Replacements in a nanobody directed against an N-acetyltransferase domain-containing protein

Target, an N-acetyltransferase domain-containing protein from Cytophagales: MNLTSERLIYTQVTLAEKENYMRWYTDDVVMKYITGAGLNKEQAEARFAKSLDTNQTYPNMGFYTVKHQESGEFIGIAKFTYLDEEQTQIEVGYGMMPEHWGQGYATEMLRCLMTHAQSFPQTKELIGIVNPENNASVKVLTKQGFSLYRATFGEQPAEYYKFEL

Starting nanobody (VHH): QVQLVESGGGLVQPGGSLRLSCAASRSIDFFYYSGWYRQAPGKERESVASHNRFGITNYADSVKGRFTISRDNAKNTVYLQMNSLKPEDTAVYYCTTERPSEPEDSWGQGTQVTVSS

Folding the sequences together gives this model.
């Protein structure tokens, strides 16, 4: 099932989308605030296999390739995955190729995922997980009403933001 | 909060091997991070090995090539294989995990590893 927003179409990742998925996860600039560098081929393929399994297990959620509706151009990846066995929390994630930054796509993607969450009656909270140094992503979350509730420190520092549904 | 129980510690001679297990009370499919820390008497707790959801592993320099972190999702268990053990590896080893659905990281109670001639 596809999602749509003003300019974007969101298709659950399939084998046909492997090239776009791999391009995103192996890109050093994209992954700077996630893992510090792009994943190597083996890591990205393992991640792709997990994403397909998630999409197969959980209908109407998982990992989405995001494309511009008009041009069909690959924009990025969106994530909408359960964080617990009780299905009370869903992680919302969004990211786009660097050539598509600065056009309001992050906010558009986040709003689309927040709207989609209304179709999930067991879910109580949406969670955004960001590197605190990624100021742009922090601002996208906080402007949409997410609030910081947890931080982790170490090699891959993260801040956890929640939005109560 | 997920409960973590370490096992597999003990007394071993230098050059020996041990395998630590960390059994989790909840599915490890939702772990964004799994790690092993250790604390020797009078020292600060230090990271030994970690594994994240992207398949990236990290090891302290002092254990690279000797220790291997792994996981078995079907058994909800994270492992630390420790080979070529040295006296300086003597410590209490703790399992920790980051599960985003929890308000904070989870820690086990620890298992003692003693490497002595």
């Amino acid at each position: 099932m596809n999602l749509t927003s003003e300019r974007l179409i969101y298709t659950q990742v399939t084998l046909a989308e492997k090239e776009n998925y791999m391009r995103w996860y192996t890109d050093d600039v994209v992954m700077k605030y996630i893992t510090g560098a792009g994943l190597n081929k083996e890591q990205a393929e393992a991640r792709f296999a997990k994403s397909l399994d998630t999409n197969q297990t959980y209908p109407n959620m998982g990992f989405y390739t995001v494309k511009h509706q008009e041009s069909g151009e690959f924009i990025g990846i969106a994530k909408f995955t359960y964080l617990d066995e009780e299905q009370t929390q869903i992680e919302v994630g969004y990211g786009m190729m660097p050539e598509h930054w600065g056009q309001g796509y992050a906010t558009e993607m986040l709003r689309c995922l927040m709207t989609h969450a209304q179709s999930f009656p067991q879910t109580k909270e949406l969670i955004g997980i960001v590197n605190p140094e990624n100021n742009a992503s922090v601002k996208v979350l906080t402007k949409q009403g997410f609030s910081l509730y947890r931080a982790t420190f170490g090699e891959q520092p993260a801040e956890y933001y929640k939005f109560e549904l | 909060q997920v409960q973590l129980v370490e096992s597999g510690g003990g007394l071993v001679q230098p050059g020996g091997s041990l395998r630590l297990s960390c059994a989790a009370s909840r599915s490890i499919d939702f772990f964004y991070y799994s790690g092993w820390y250790r604390q020797a008497p009078g020292k600060e707790r230090e990271s030994v090995a970690s594994h994240n959801r992207f398949g990236i592993t990290n090891y302290a320099d002092s254990v690279k090539g000797r220790f291997t972190i792994s996981r078995d999702n079907a058994k909800n268990t994270v492992y630390l294989q420790m080979n070529s053990l040295k006296p300086e590896d003597t410590a209490v080893y703790y399992c920790t995990t980051e599960r985003p659905s929890e308000p904070e990281d989870s820690w086990g109670q620890g298992t003692q590893v003693t490497v002595s001639s």

In the starting complex, binder CDR1 lay along the target loop from Leu83 to Glu86 and reached the strand residues Lys79, Glu91 and Ile129. CDR2 met a helical patch around target Ile34, Thr35 and Arg47, while CDR3 ran beside target Arg150, Thr152 and Tyr160. All structures and binding effects described here were computed, and none was measured. Residues were numbered sequentially along each chain, without an antibody numbering scheme. Each mutant was made from, and compared with, the best design at that point, called the current lead.

Mutant 1. The model indicated that I56L with S101Y greatly weakened the interface, leaving no reliable pose. Binder Ile56 in CDR2 had rested against target Thr35, and Ser101 in CDR3 had only grazed target Leu83, Asp84 and Gln89. Leucine branches differently from isoleucine, and tyrosine needs far more room than serine, so either could have spoiled the fit. The starting design remained the current lead.

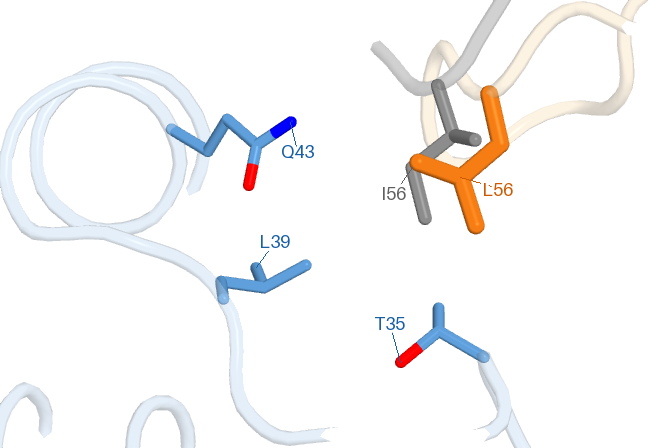
I56L beside target Thr35, Leu39 and Gln43, with the old side chain in gray, the new one in orange and target residues in blue. Here and below, any dashes link polar atoms that lie close in one sampled model; only those that persist from model to model count as bonds in the text.

Mutant 2. Applied to this binder, F30Y with E102I was predicted to be highly detrimental, and no dependable complex emerged. Binder Phe30 in CDR1 had packed along target residues Tyr82 to Glu85, where an added hydroxyl might have lacked room or a partner. Glu102 in CDR3 had hydrogen-bonded to target Arg150 through its backbone, which a β-branched isoleucine could have distorted. Neither replacement was kept.

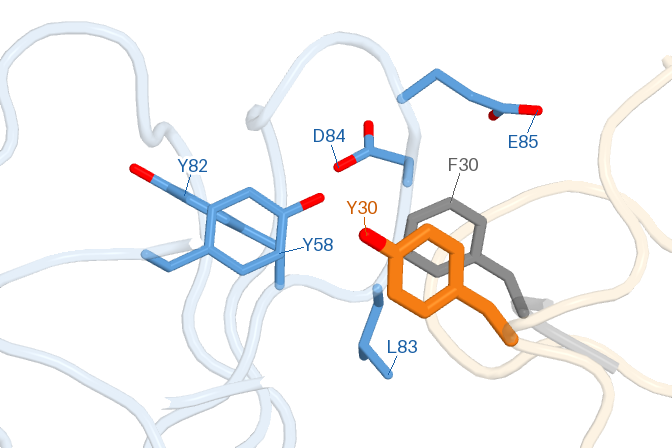
F30Y, laid onto the earlier design's pose, with target Tyr58, Tyr82, Leu83, Asp84 and Glu85.

Mutant 3. According to the structural model, I56P with E98D decreased binding, and the pair was dropped. Binder Pro56 merely brushed target Thr35 and Gln156, and nearby Phe54 also lost its packing on Thr35. In CDR3, Asp98 preserved the contacts of Glu98 with target Thr152 and Tyr160, including the hydrogen bond to the latter, and added a salt bridge to Arg150. The loosened CDR2 packing therefore seemed the likelier cause, although neither replacement was tested alone.

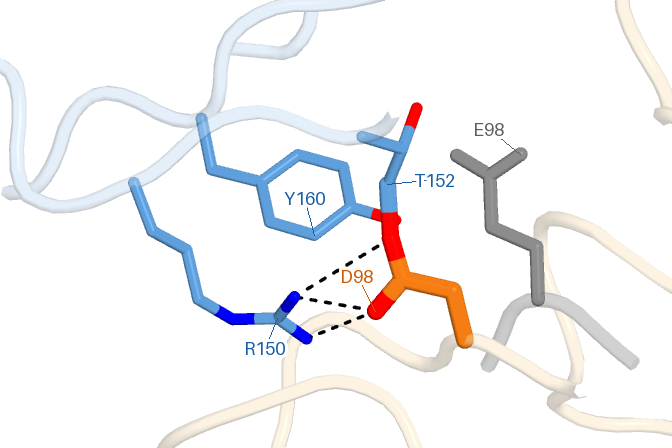
E98D with target Arg150, Thr152 and Tyr160.

Mutant 4. S101F alone sharply weakened the modelled interface and was rejected. Binder Ser101 had made only glancing contact with target Leu83, Asp84 and Gln89, yet phenylalanine there left no credible pose. A residue that contributes little can still occupy a tight space, and an aromatic ring was probably too large for this one. The same crowding could have accounted for mutant 1.

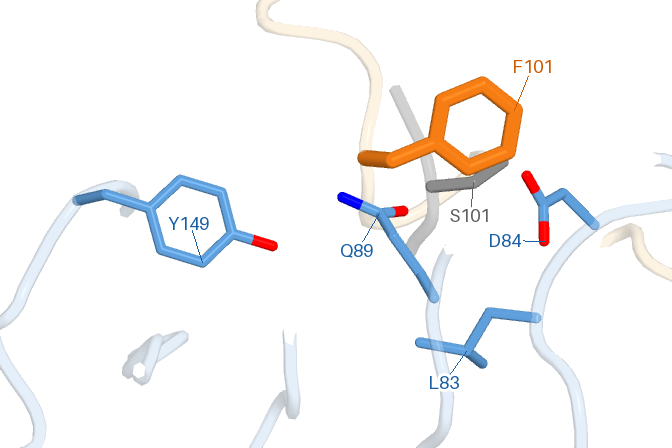
S101F with target Leu83, Asp84, Gln89 and Tyr149.

Mutant 5. R53K with R99H was predicted to be very harmful to binding, with no trustworthy placement of the nanobody. Binder Arg53 in CDR2 had formed a salt bridge with target Glu91, despite the like charges of Arg47 and Lys79 nearby. Arg99 in CDR3 had paired with target Glu85 and made a backbone hydrogen bond to Arg150. Lysine retains the charge with less reach, whereas histidine is shorter still and mostly neutral, so both salt bridges may have suffered. The current lead was unchanged.

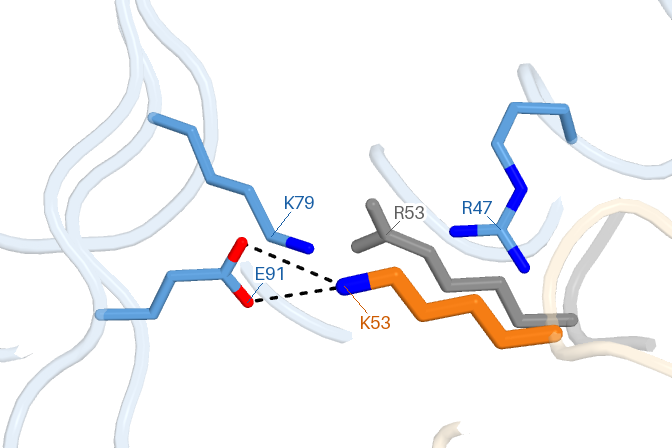
R53K with target Arg47, Lys79 and Glu91.

Mutant 6. In the structural model, S101A with E104T increased binding, and this mutant became the current lead. Binder Ala101 lightly touched target Leu83, Asp84 and Gln89, as serine had, and Thr104 in CDR3 stayed as marginal to target Arg150 as glutamate had been. The contacts did not explain the gain, and neither replacement could be credited separately. Alanine was at least consistent with a need for a small residue at position 101.

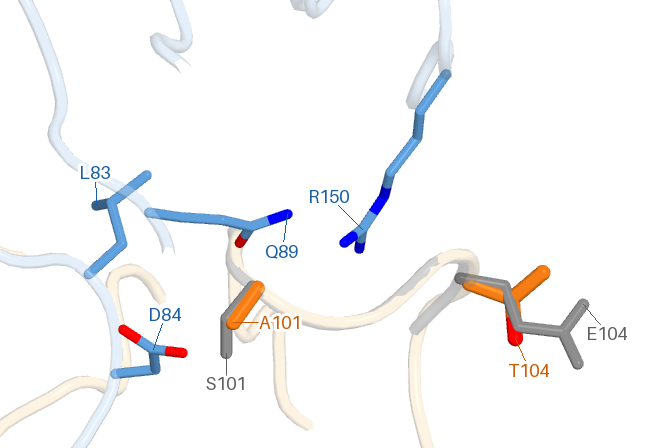
S101A and E104T with target Leu83, Asp84, Gln89 and Arg150.

Mutant 7. The model indicated that F30Y with A101D severely weakened the interface, and it gave no convincing pose. Tyrosine again altered the binder ring that had lain along target Tyr82 to Glu85. Aspartate put a larger, negatively charged side chain where Ala101 had skirted target Asp84, inviting both crowding and repulsion. Both were discarded, and the effect of F30Y alone remained unknown.

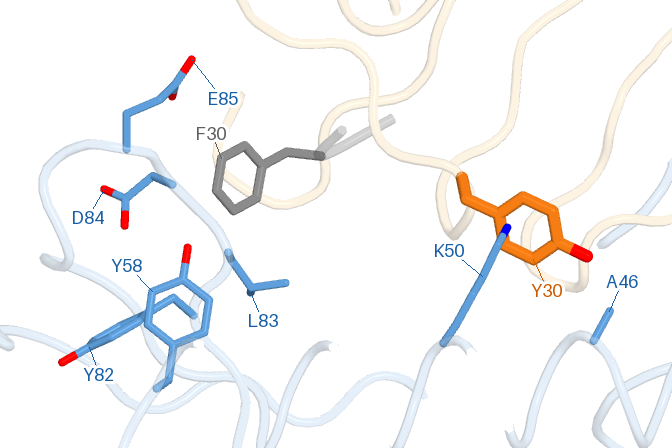
F30Y, laid onto the earlier design's pose, with target Lys50, Tyr58 and Tyr82 to Glu85.

Mutant 8. Applied to the current lead, S27R with E102G was predicted to be strongly detrimental and was not retained. Binder Ser27 in CDR1 had packed against target Glu85 and hydrogen-bonded to it through the backbone, while the Glu102 backbone had bonded to target Arg150. No reliable pose survived. Arginine might have been too bulky despite complementing the charge of Glu85, or glycine might have made CDR3 too flexible.

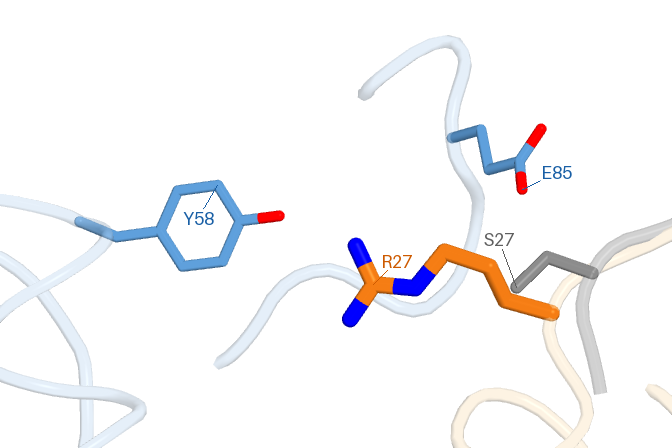
S27R with target Tyr58 and Glu85.

Mutant 9. According to the structural model, S27I with E102P greatly decreased binding, leaving the nanobody without a settled position. Isoleucine introduced nonpolar bulk where binder Ser27 had met target Glu85. Proline restricts the main chain and lacks an amide hydrogen, which could have disturbed the bond from binder position 102 to target Arg150. Backbone contacts can thus depend on the side chain, though the responsible position was not isolated. The pair was rejected.

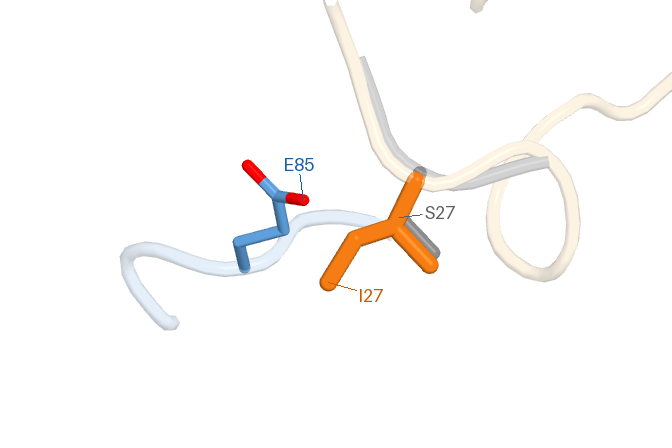
S27I with target Glu85.

Mutant 10. F54T with A101N drastically weakened the modelled interface, and no dependable pose was found. Binder Phe54 in CDR2 had covered target Ile34, Thr35 and Arg47, a helical patch that the small, polar threonine probably could not span. Asparagine, although uncharged, again enlarged binder position 101 beside target Asp84 and Gln89. The current lead stood.

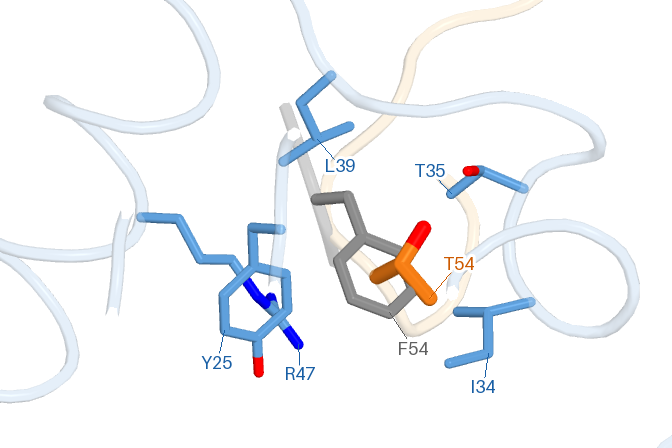
F54T with target Tyr25, Ile34, Thr35, Leu39 and Arg47.

Mutant 11. Y32S with P100V was predicted to be highly unfavorable for binding and yielded no credible complex. Binder Tyr32 in CDR1 had hydrogen-bonded to target Lys79 and Glu91 and packed on Leu83, Glu91 and Ile129. Pro100 in CDR3 had shared Leu83 and Ile129 and also met target Tyr160. Serine probably left a cavity on this partly hydrophobic surface, and valine may have relaxed a loop shape fixed by proline. Neither was carried forward.

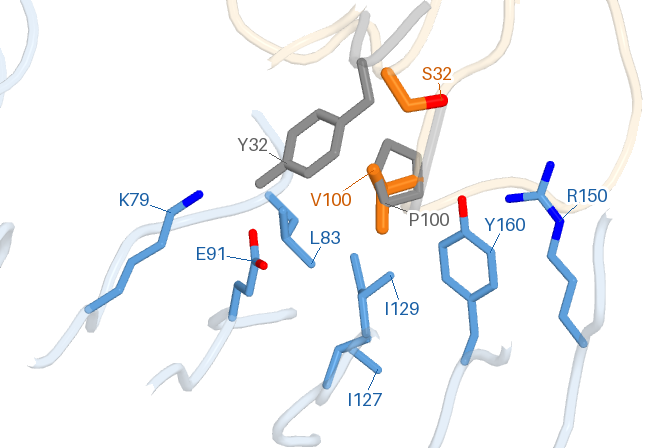
P100V and Y32S with target Lys79, Leu83, Glu91, Ile129 and Tyr160.

Mutant 12. In the structural model, R99H alone decreased binding sharply and was rejected. The complex could no longer be placed reliably once binder Arg99, with its salt bridge to target Glu85 and backbone bond to Arg150, was replaced. Histidine presumably lacked the length and steady positive charge to engage the acidic loop. This replacement could have sufficed to explain mutant 5, leaving the effect of R53K unresolved.

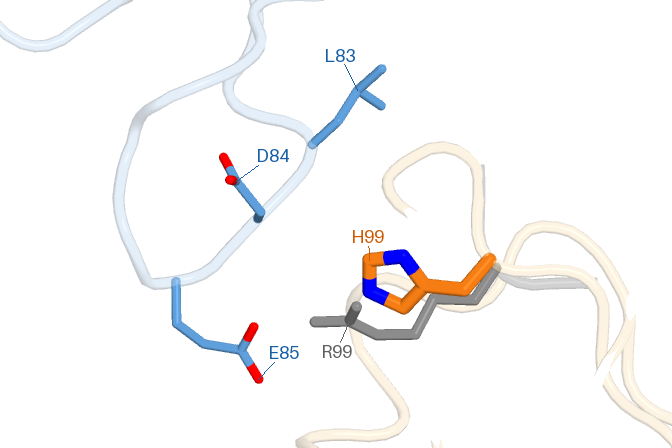
R99H with target Leu83, Asp84 and Glu85.

Mutant 13. The model indicated that F30L with R53S greatly weakened the interface, again without a trustworthy pose. Leucine offered less flat surface than binder Phe30 had presented to target Tyr82 to Glu85. Binder Arg53 had made a backbone hydrogen bond to target Arg47 as well as its salt bridge to Glu91. Serine removed any repulsion from target Arg47 and Lys79 but also gave up that bridge, possibly a poor exchange. Both replacements were dropped.

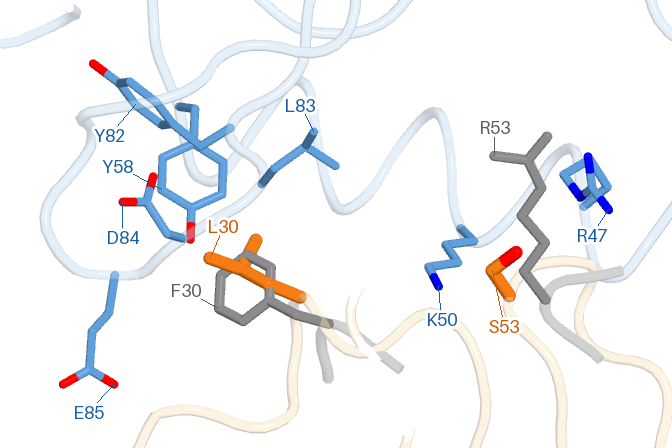
F30L and R53S with target Arg47, Lys50 and Tyr82 to Glu85.

Mutant 14. Applied to this binder, Y33V was predicted to be beneficial, and the mutant became the current lead. In CDR1, Tyr33 had grazed target Glu155, and Val33 only brushed Gln156, so the main changes lay elsewhere. Binder Ser50 and the Ile56 backbone gained hydrogen bonds to target Gln156, and Glu98 gained one to Thr152. Meanwhile, binder Ser27 lost its packing on Glu85, and Tyr32 lost its bond to Lys79 and its packing on Leu83. Removing the large ring apparently let the target loop bearing Gln156 settle against the nanobody.

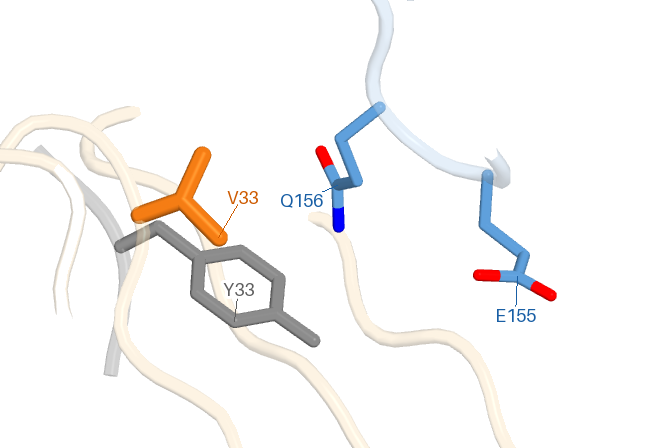
Y33V with target Glu155 and Gln156.

Mutant 15. According to the structural model, N58K with D105P increased binding, and both were carried into a new current lead. In CDR2, Asn58 had packed on target Glu155; the longer Lys58 hydrogen-bonded to its backbone and packed on both Glu155 and Gln156. In CDR3, Pro105 traded the salt bridge of Asp105 with target Arg150 for packing on Phe153, which framework Tyr37 also engaged. Binder Tyr32 and Val33 gained packing on target Thr152 and Gln156, respectively, while hydrogen bonds from Glu98 to Thr152 and from the Pro100 backbone to Tyr149 disappeared. Broader coverage of this target loop plausibly outweighed the losses, though the two contributions were not separated.

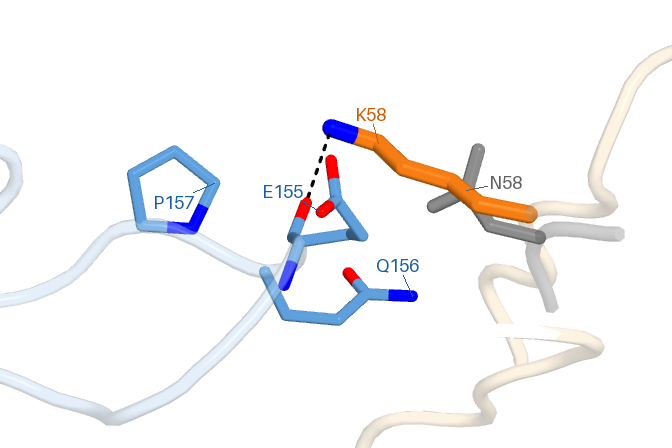
N58K with target Glu155, Gln156 and Pro157.

Mutant 16. E98Y with A101P severely weakened the modelled interface and was rejected. Binder Glu98 had formed a salt bridge with target Arg150, packed on Thr152 and hydrogen-bonded to Tyr160 and the Phe153 backbone; Tyr98 merely packed on Arg150 and Tyr160. Pro101 packed on target Asp84 and Gln89 but lacked the backbone hydrogen bond that Ala101 had made to Gln89. Binder Tyr32, Tyr37 and Lys58 also lost packing on target Thr152, Phe153 and Gln156, respectively. Added packing apparently could not replace the polar bonds.

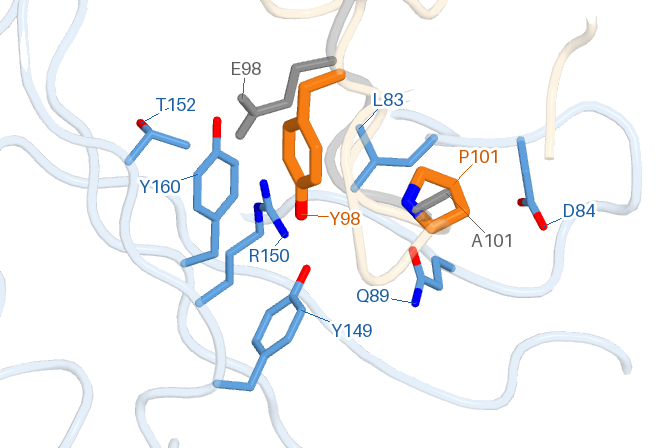
E98Y and A101P with target Asp84, Gln89, Arg150, Thr152 and Tyr160.

Mutant 17. T104N was predicted to be roughly neutral for binding, and the current lead kept its threonine. Binder Asn104, like Thr104, lay at the fringe of the interface and scarcely met target Arg150. With so little contact, the choice between these small polar residues seemed to matter little.

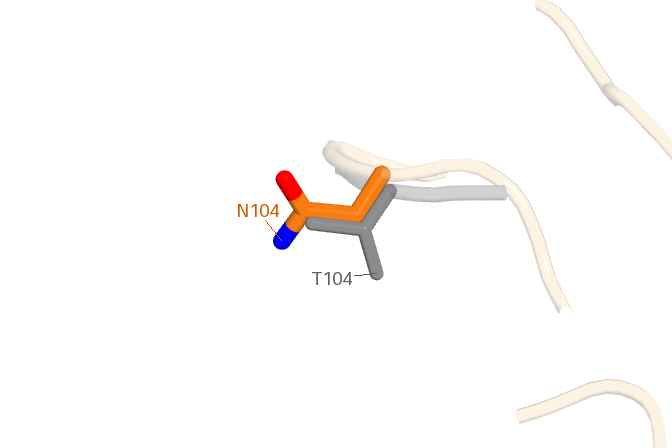
T104N, with no target residue close enough to be drawn.

Mutant 18. In the structural model, E98K greatly decreased binding and was not adopted. Binder Lys98 only skimmed target Thr152 and Tyr160, having lost the salt bridge to Arg150 and the hydrogen bonds of glutamate. Binder Tyr32 lost packing on target Thr152 and Ala158, as did Val33 on Gln156. New contacts from Phe54 to target Leu39 and from the Pro100 backbone to Arg150 did not compensate. Reversing the charge beside Arg150 probably unsettled the adjoining target loop.

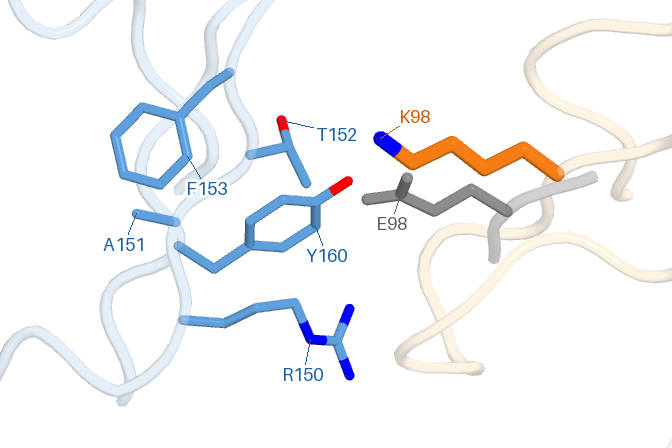
E98K with target Arg150, Ala151, Thr152, Phe153 and Tyr160.

The best design overall was mutant 15, which carried Y33V, N58K, S101A, E104T and D105P. It had a confidently modelled interface and was predicted to bind far better than the starting nanobody.

Final sequence: QVQLVESGGGLVQPGGSLRLSCAASRSIDFFYVSGWYRQAPGKERESVASHNRFGITKYADSVKGRFTISRDNAKNTVYLQMNSLKPEDTAVYYCTTERPAEPTPSWGQGTQVTVSS

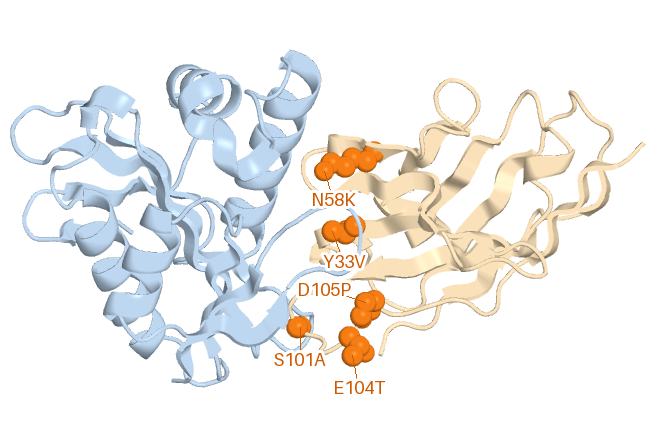
The whole final complex, with the target in pale blue, the binder in pale orange and side chains that differ from the start as orange spheres.

Taken together, the predictions favored a binder with a long, positively charged Arg99 facing target Glu85, an acidic residue at position 98 beside target Arg150 and Tyr160, and a small residue at position 101, such as alanine, whose backbone could bond to target Gln89. They also favored close coverage of the target loop from Thr152 to Gln156. This came with a compact Val33, hydrogen-bonding partners for Gln156, and the combination of Lys58 near Glu155 with Pro105 against Phe153, where framework Tyr37 and Trp107 also packed.

The predictions further supported retaining the binder rings Phe30, Tyr32 and Pro100 around target Leu83 and Ile129, Phe54 and Ile56 on the helical patch at Thr35, Arg53 opposite Glu91, and the backbone-bonding Ser27 and Glu102, although these positions were changed only in pairs. Position 104 appeared to accept either threonine or asparagine. The clearest things to avoid were an aromatic ring at position 101, histidine at position 99 and a positive charge at position 98.